The target was kinetoplastid membrane protein 11C from Leishmania infantum: MATTYEEFSAKLDRLDEEFNRKMQEQNAKFFADKPDESTLSPEMKEHYEKFERMIREHTEKFNKKMHEHSEHFKQKFAELLEQQKAAQYPSK

The starting antibody Fv, numbered sequentially along each chain, was: VH: QITLKESGPTLVKPTQTLTLTCTVSGFDLDDDFMNWIRQPPGKALEWLGVIAGPFMKFYNAAFMSRLTITKDNSKNQVVLTMNNMDPVDTATYYCARLNPGSIVDGFDYWGQGTLVTVSS VL: DIQMTQSPSSLSASVGDRVTITCKASQDIFFFLAWYQQKPGKAPKLLIYDATNLHTGVPDRFSGSGYGTDFTFTISSLQPEDIATYFCQQILFFPFTFGQGTKLEIK

Here is the predicted structure of the unmutated complex.
Amino acid sequence: MATTYEEFSAKLDRLDEEFNRKMQEQNAKFFADKPDESTLSPEMKEHYEKFERMIREHTEKFNKKMHEHSEHFKQKFAELLEQQKAAQYPSK
Amino acid sequence: QITLKESGPTLVKPTQTLTLTCTVSGFDLDDDFMNWIRQPPGKALEWLGVIAGPFMKFYNAAFMSRLTITKDNSKNQVVLTMNNMDPVDTATYYCARLNPGSIVDGFDYWGQGTLVTVSS
Amino acid sequence: DIQMTQSPSSLSASVGDRVTITCKASQDIFFFLAWYQQKPGKAPKLLIYDATNLHTGVPDRFSGSGYGTDFTFTISSLQPEDIATYFCQQILFFPFTFGQGTKLEIK
Repeated sequence: MATTYEEFSAKLDRLDEEFNRKMQEQNAKFFADKPDESTLSPEMKEHYEKFERMIREHTEKFNKKMHEHSEHFKQKFAELLEQQKAAQYPSK
Repeated sequence: QITLKESGPTLVKPTQTLTLTCTVSGFDLDDDFMNWIRQPPGKALEWLGVIAGPFMKFYNAAFMSRLTITKDNSKNQVVLTMNNMDPVDTATYYCARLNPGSIVDGFDYWGQGTLVTVSS
Repeated sequence: DIQMTQSPSSLSASVGDRVTITCKASQDIFFFLAWYQQKPGKAPKLLIYDATNLHTGVPDRFSGSGYGTDFTFTISSLQPEDIATYFCQQILFFPFTFGQGTKLEIK
């Protein structure tokens, strides 16, 4: 039985979900020992905020790359299916 | 324009503490993940750890009991401290940067490396 | 931790040959794999990132492919200056980990 576009797309969506879950787990480790904000000087609060932005930017980059990679594979799979149809019914 | 340079080379006796300094230029330490990697002679690269910001550090579990990484932004320095050195710790030590915002997912800039020899 | 296993450990080939090195991750790293070239006495040089993308200034005879756990590095036509040790690395999850390396020699 040939894999449908919907089956292939669902597999990629599940991989994206697993990636997001693993990234969330790793990011939580970065902040596991964050001190209570009320004990931080203004300077330390600023350092924490900058670090949080850095981790967010890093995560957003990976999410964007994962999304673009998934869309690329979905498009390539759709093209493969069209090529298979053309090979079965070639025009003269 | 971007440079990283490790201090040394260093000779250390067994049980002593190693301190290495990576001095950087051409980028802001607050914008990068600064990594330490070592390579024993003729062997594979071993990632030791990373520092990002004043609090975030992640150490390889094999070394975490004796490893400390710190940084000083005003001096453009990242410092590796490793306690209780042993002859098996003889290696070339590298600092390397990872830019979290860059499209390049890799260590694109390395120091030239510094030899650390641990012997009696 | 994610283990990176390279094969072969060493390889001997002639100038002009096609060279292939494989790298296997113990867990899914998607496409977040880098390839490095290291010549004796030098720091590693990044060749390929995200499994397939050539880093700036890298000749197009170098290429990479793979997704998930199985990755391939190829030199389409070996040149004398390509004598080096080649390493793969996953750079997604801490701790970052490297393959054992493949030493490439010219016959």

All structures and outcomes here were predicted by computation, and none was tested experimentally.

When light Phe93 to Gly was introduced, the predicted complex was weaker. The CDR-L3 ring had rested against target Lys22. The glycine variant could not be placed reliably, so its contacts offered no explanation. The starting design remained the template, the best design so far on which each step was built.

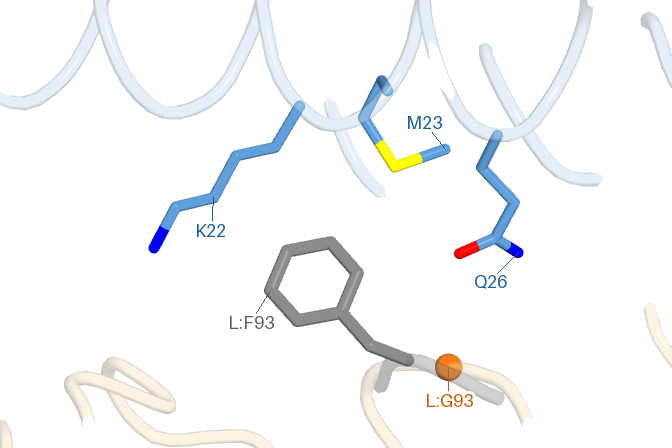
Light Phe93 to Gly, with the old side chain gray, the new residue orange, and target Lys22, Met23 and Gln26 blue. Each close-up shows one of several predicted models, with close polar atoms joined by dashes; the description keeps to bonds found in a majority of the models.

In the model, light Phe30 to Ile rendered the antibody less sticky toward the target. In CDR-L1, phenylalanine had spanned target Leu15, Phe19 and Met66, whereas isoleucine reached only Met66, probably being too short to cover this hydrophobic patch. The salt bridge from heavy Asp31 to target Lys50 also disappeared.

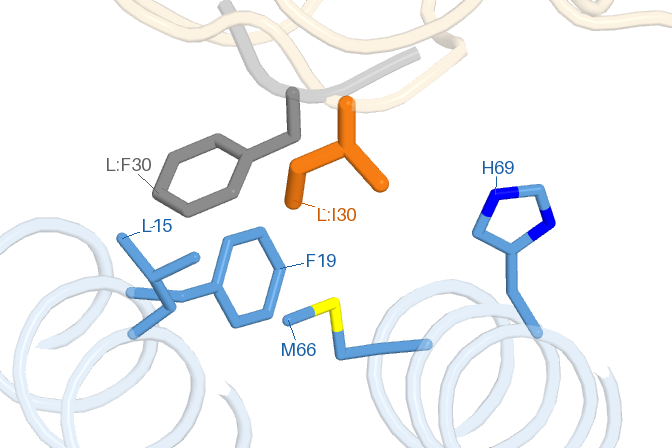
Light Phe30 to Ile, with target Leu15, Phe19 and Met66.

Against the template, heavy Pro54 to Glu, heavy Met56 to Leu and light Phe94 to Gln were predicted to leave binding about unchanged. In CDR-H2, Leu56 kept methionine's contact with target Phe51 and exchanged target Phe30 for Phe31, Tyr48 and Ile55, while Glu54 lost proline's contact with target His47. Light Gln94 still hydrogen-bonded to target Gln26. Gains and losses may have cancelled, and nothing was kept.

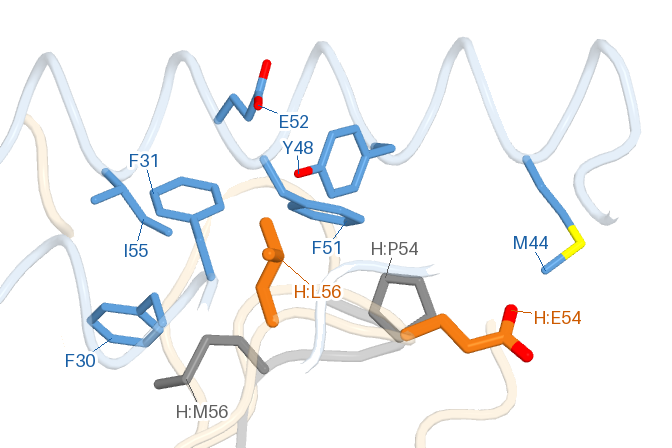
Heavy Met56 to Leu and Pro54 to Glu, with target Phe31, Tyr48, Phe51 and Ile55.

With heavy Phe55 to Met, heavy Asp105 to Gln and light Phe30 to Ile, the computed complex was far weaker. Heavy Phe55 had lain against target Met44 and Tyr48, and heavy Asp105 had formed salt bridges with target Lys61 and Lys65. Removing that charge and both rings plausibly compounded the damage, but the new arrangement was too uncertain to apportion blame.

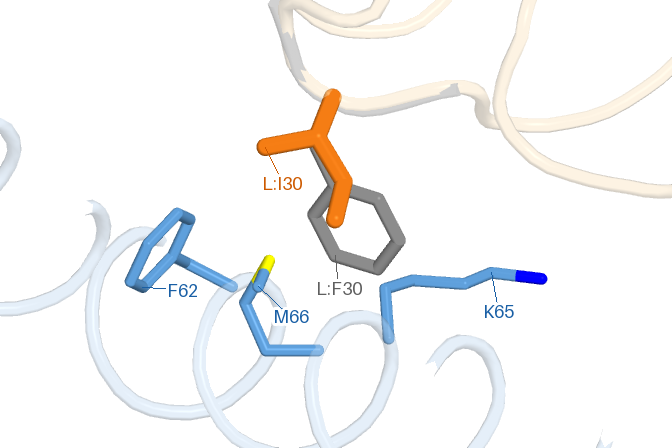
Light Phe30 to Ile, with the old binder superposed on the new pose near target Phe62, Lys65 and Met66.

Heavy Asp32 to Tyr with light Phe93 to Gly made the modelled antibody much less sticky. Heavy Asp32, in CDR-H1, had made no consistent contact, while light Phe93 had leaned on target Lys22. No dependable binding geometry emerged to explain the size of the drop.

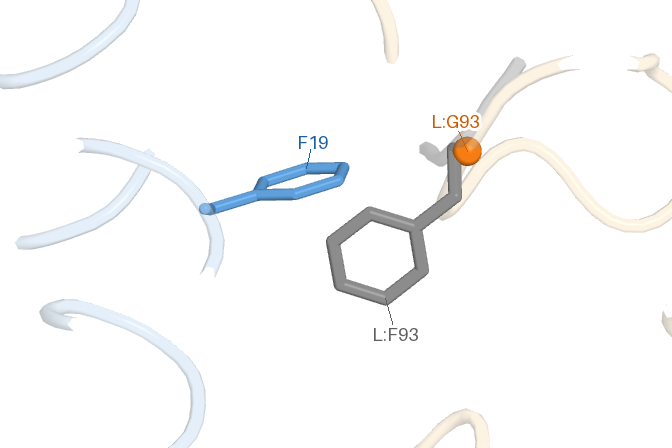
Light Phe93 to Gly, with the old binder superposed on the new pose near target Phe19.

Heavy Pro54 to Ile and light Phe94 to Gln were predicted to give a poorer binder than the template. The proline had touched target His47, and the phenylalanine target Gln26 and Phe30. Where their replacements sat was uncertain, and the starting design stayed in place.

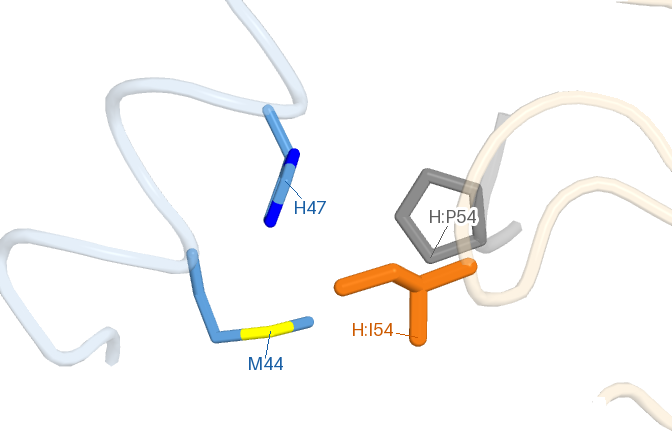
Heavy Pro54 to Ile, with target Met44 and His47.

When heavy Ile103 to Glu was introduced, the predicted complex was tighter. Both residues hydrogen-bonded to target Lys65 through the CDR-H3 backbone, so direct contacts did not explain the gain. A carboxylate probably suited the positive charge around target Lys61 and Lys65 better than a hydrophobic group did. This variant became the template.

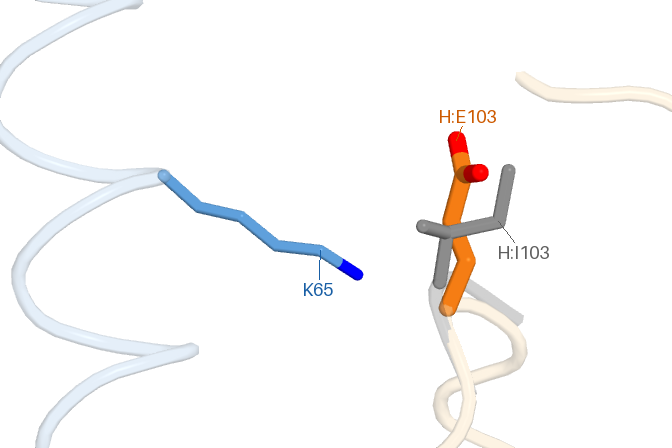
Heavy Ile103 to Glu, with target Lys65.

In the model, heavy Asp105 to Tyr, light Phe31 to Ile and light Phe32 to Tyr made the antibody less sticky, and they were discarded. Light Phe31 had covered target Lys65, Met66 and His69, and light Phe32 target Phe19, Phe62 and Met66. The variant's placement was unreliable, but disturbing this aromatic surface while removing the charge of heavy Asp105 was a plausible cause.

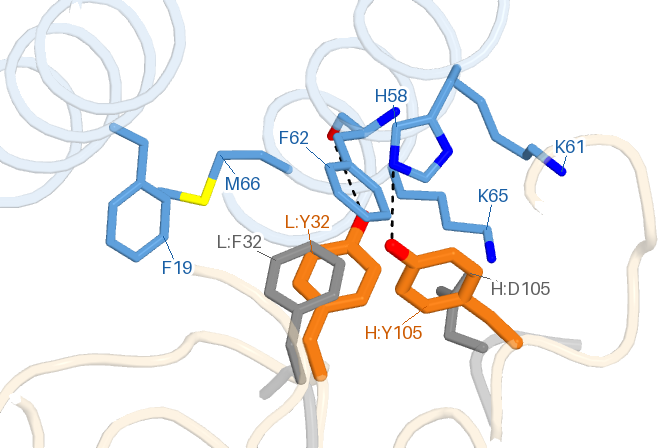
Light Phe32 to Tyr and heavy Asp105 to Tyr, with target Phe19, Lys61, Phe62 and Lys65.

Against the template, heavy Asp32 to Tyr, light Phe93 to Gly and light Phe94 to Gln were predicted to give a better binder. Heavy Tyr32, like the aspartate, only grazed target Met54, and CDR-L3 loosened its packing against target Lys22, Gln26 and Phe30. However, heavy Phe33 now reached target Phe30, and light Gln27 hydrogen-bonded to target Lys22. Each mutation had appeared in a losing variant, so the benefit probably depended on their combination or on heavy Glu103. All three entered the template.

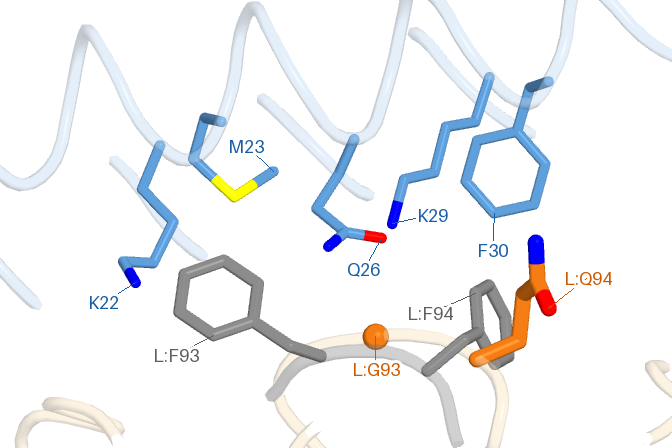
Light Phe94 to Gln and Phe93 to Gly, with target Lys22, Gln26, Lys29 and Phe30.

With heavy Asp105 to Phe, light Phe30 to Tyr and light Gln94 to Phe, the computed complex was weaker. Heavy Phe105 lay against target His58, Lys61, Phe62 and Lys65 but could form no salt bridges. Light Tyr30 lost target Glu18 and Lys22, while light Phe94 regained packing against target Gln26 and Phe30. The missing charge was a likely contributor, though not isolated here, and the template stood.

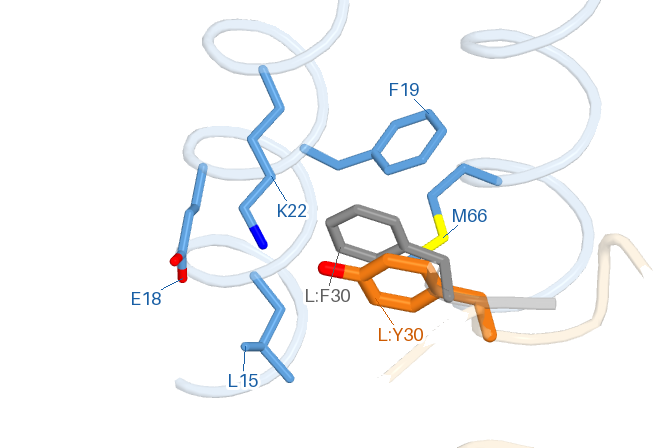
Light Phe30 to Tyr, with target Glu18, Phe19, Lys22 and Met66.

Heavy Met56 to Leu and heavy Phe58 to Asn rendered the modelled antibody far stickier. Methionine had touched target Tyr48 and Phe51, and leucine added target Phe31, Glu52 and Ile55. Heavy residue 58 shifted from target Phe30 to Lys29, while heavy Val50 picked up target Phe30. A branched side chain with a smaller neighbour may have seated CDR-H2 better on this largely hydrophobic surface. Leucine had brought no net gain in an earlier combination, so the credit went to the pair, which joined the template.

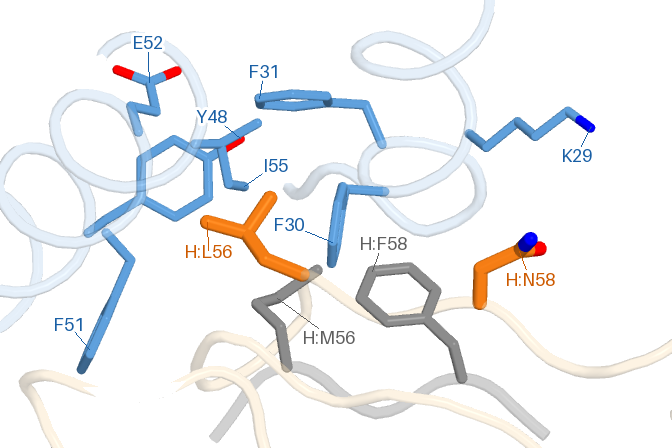
Heavy Met56 to Leu and Phe58 to Asn, with target Lys29, Phe30, Phe31, Tyr48 and Phe51.

Heavy Pro54 to Ile and heavy Phe55 to Leu were predicted to leave binding much as it was. Isoleucine added target His47 and Tyr48 to proline's contact with target Phe51, and leucine replaced the ring against target Pro35. The extra packing apparently counted for little, and neither mutation was kept.

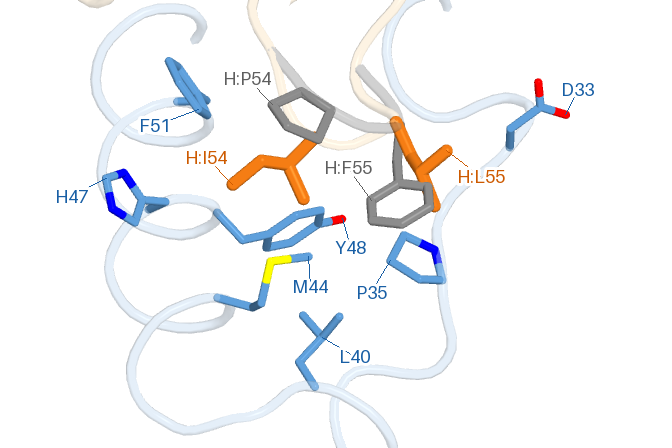
Heavy Phe55 to Leu and Pro54 to Ile, with target Pro35, His47, Tyr48 and Phe51.

When heavy Asp105 to Asn was introduced, the predicted complex was weaker. Asparagine still touched target Phe62, but the salt bridges to target Lys61 and Lys65 gave way to a hydrogen bond with Lys61. Because the side chains are nearly the same size, this step was the clearest sign that the charge itself mattered. Aspartate stayed.

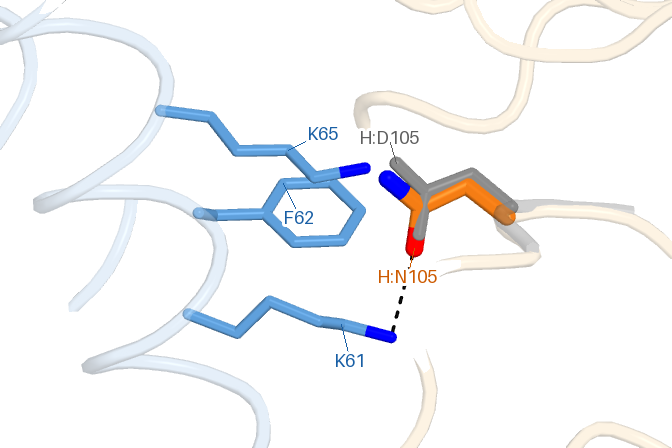
Heavy Asp105 to Asn, with target Lys61, Phe62 and Lys65.

In the model, heavy Leu56 to Tyr, heavy Ser102 to Glu and light Gln94 to Tyr left the antibody about as sticky as before. Heavy Tyr56 kept leucine's partners and hydrogen-bonded to target Glu52, and heavy Glu102 preserved the backbone bond to target Lys61. Light Tyr94 settled against target Gln26 and Phe30 but lost the bond to target Lys29, and heavy Lys57 lost its backbone bond to target Phe30. These trades seemed to balance, and the template was retained.

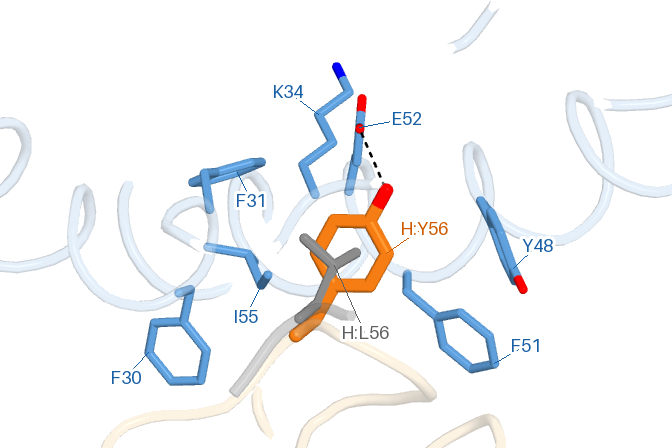
Heavy Leu56 to Tyr, with target Phe31, Tyr48, Phe51 and Glu52.

Against the template, light Gly93 to Leu and light Gln94 to Phe were predicted to give a poorer binder. The larger residues added packing across target Lys22, Gln26, Lys29 and Phe30, but heavy Lys57 lost its bond to target Phe30, and light Phe30 left target Leu15. Bulk in CDR-L3 may have shifted the other loops, and both mutations were dropped.

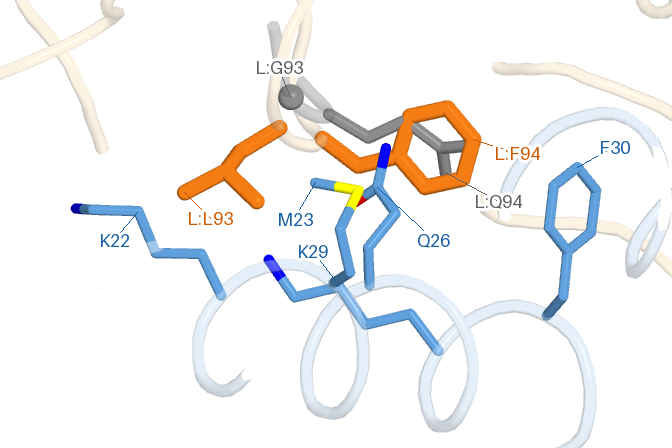
Light Gln94 to Phe and Gly93 to Leu, with target Lys22, Gln26, Lys29 and Phe30.

With heavy Pro54 to Ile and heavy Ser102 to Gly, the computed complex was about as tight, so the template held. Isoleucine spread onto target Met44, His47 and Tyr48. Glycine kept serine's hydrogen bond to target Lys61, which ran through the backbone and needed no side chain.

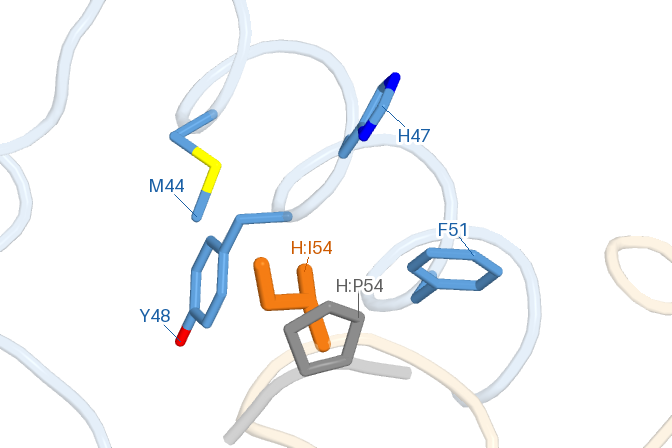
Heavy Pro54 to Ile, with target Met44, His47, Tyr48 and Phe51.

Heavy Pro54 to Ile, heavy Asn99 to Asp and light Ile91 to Leu made the modelled antibody slightly less sticky. Heavy Ile54 added target Met44, heavy Asp99 gained a backbone hydrogen bond to target Lys61, and light residue 91 still only brushed target Phe62. Light Leu92 lost target Met23, but that had also happened in neutral steps, leaving the small decline unexplained.

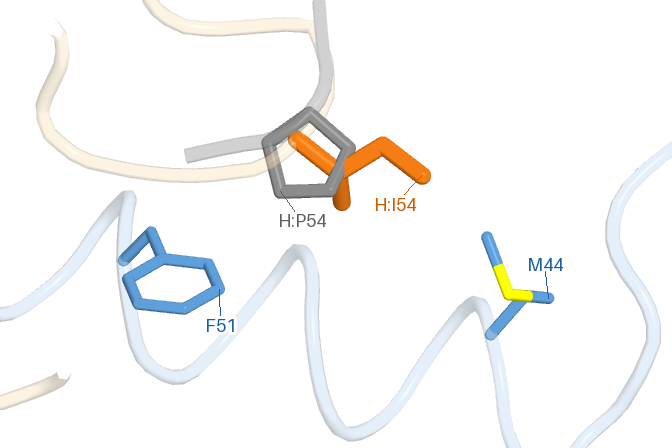
Heavy Pro54 to Ile, with target Met44 and Phe51.

Against the same template, heavy Pro54 to Arg and light Gln94 to His were predicted to leave binding essentially unchanged. Heavy residue 54 traded target Phe51 for Met44, while histidine kept the backbone bonds to target Gln26 and Lys29 and touched target Phe30. Both positions appeared tolerant, and neither mutation was adopted.

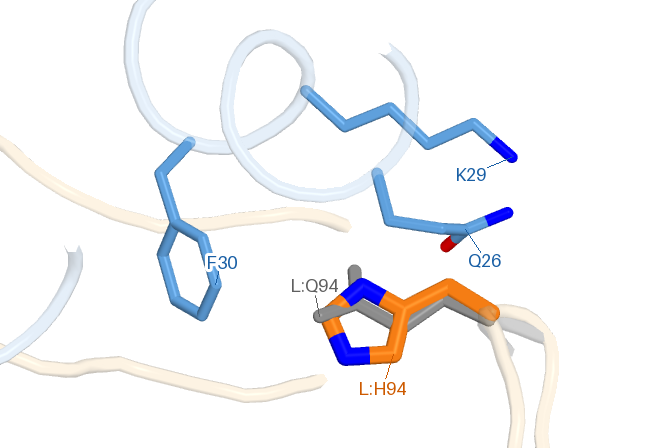
Light Gln94 to His, with target Gln26, Lys29 and Phe30.

The best design, predicted to bind far better than the start, carried heavy Asp32 to Tyr, Met56 to Leu, Phe58 to Asn and Ile103 to Glu, with light Phe93 to Gly and Phe94 to Gln: VH: QITLKESGPTLVKPTQTLTLTCTVSGFDLDDYFMNWIRQPPGKALEWLGVIAGPFLKNYNAAFMSRLTITKDNSKNQVVLTMNNMDPVDTATYYCARLNPGSEVDGFDYWGQGTLVTVSS VL: DIQMTQSPSSLSASVGDRVTITCKASQDIFFFLAWYQQKPGKAPKLLIYDATNLHTGVPDRFSGSGYGTDFTFTISSLQPEDIATYFCQQILGQPFTFGQGTKLEIK

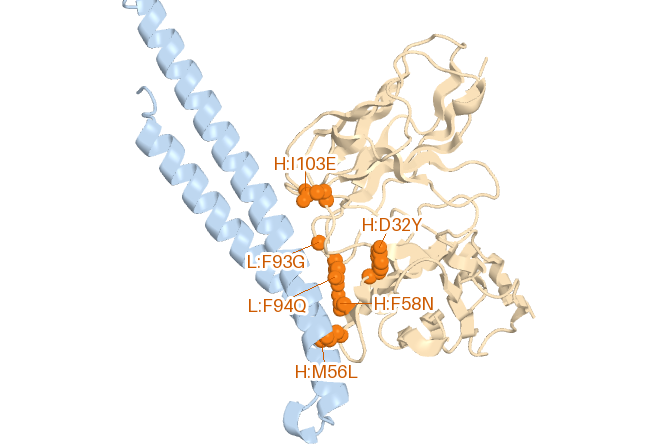
The final complex, with the target pale blue, the antibody pale orange and the mutated side chains as orange spheres.

Overall, the predictions favored an acidic CDR-H3 flanked by hydrophobic contacts. Target Lys61 and Lys65 were best met by a carboxylate at heavy 105, supported by heavy Glu103 and light Asp50. The patch around target Phe19, Phe62 and Met66 suited phenylalanines at light 30 to 32, although only position 30 was tested alone. The surface around target Phe31, Tyr48, Phe51 and Ile55 suited leucine, or possibly tyrosine, at heavy 56, paired with the small polar heavy Asn58.

Heavy 54 tolerated varied side chains in the final template, as did heavy 102 and light 94, which bonded through their backbones. The predictions argued against neutralizing heavy Asp105, shortening light Phe30, or enlarging light 93 and 94 together once they were glycine and glutamine. Added contacts alone were a poor guide to predicted affinity.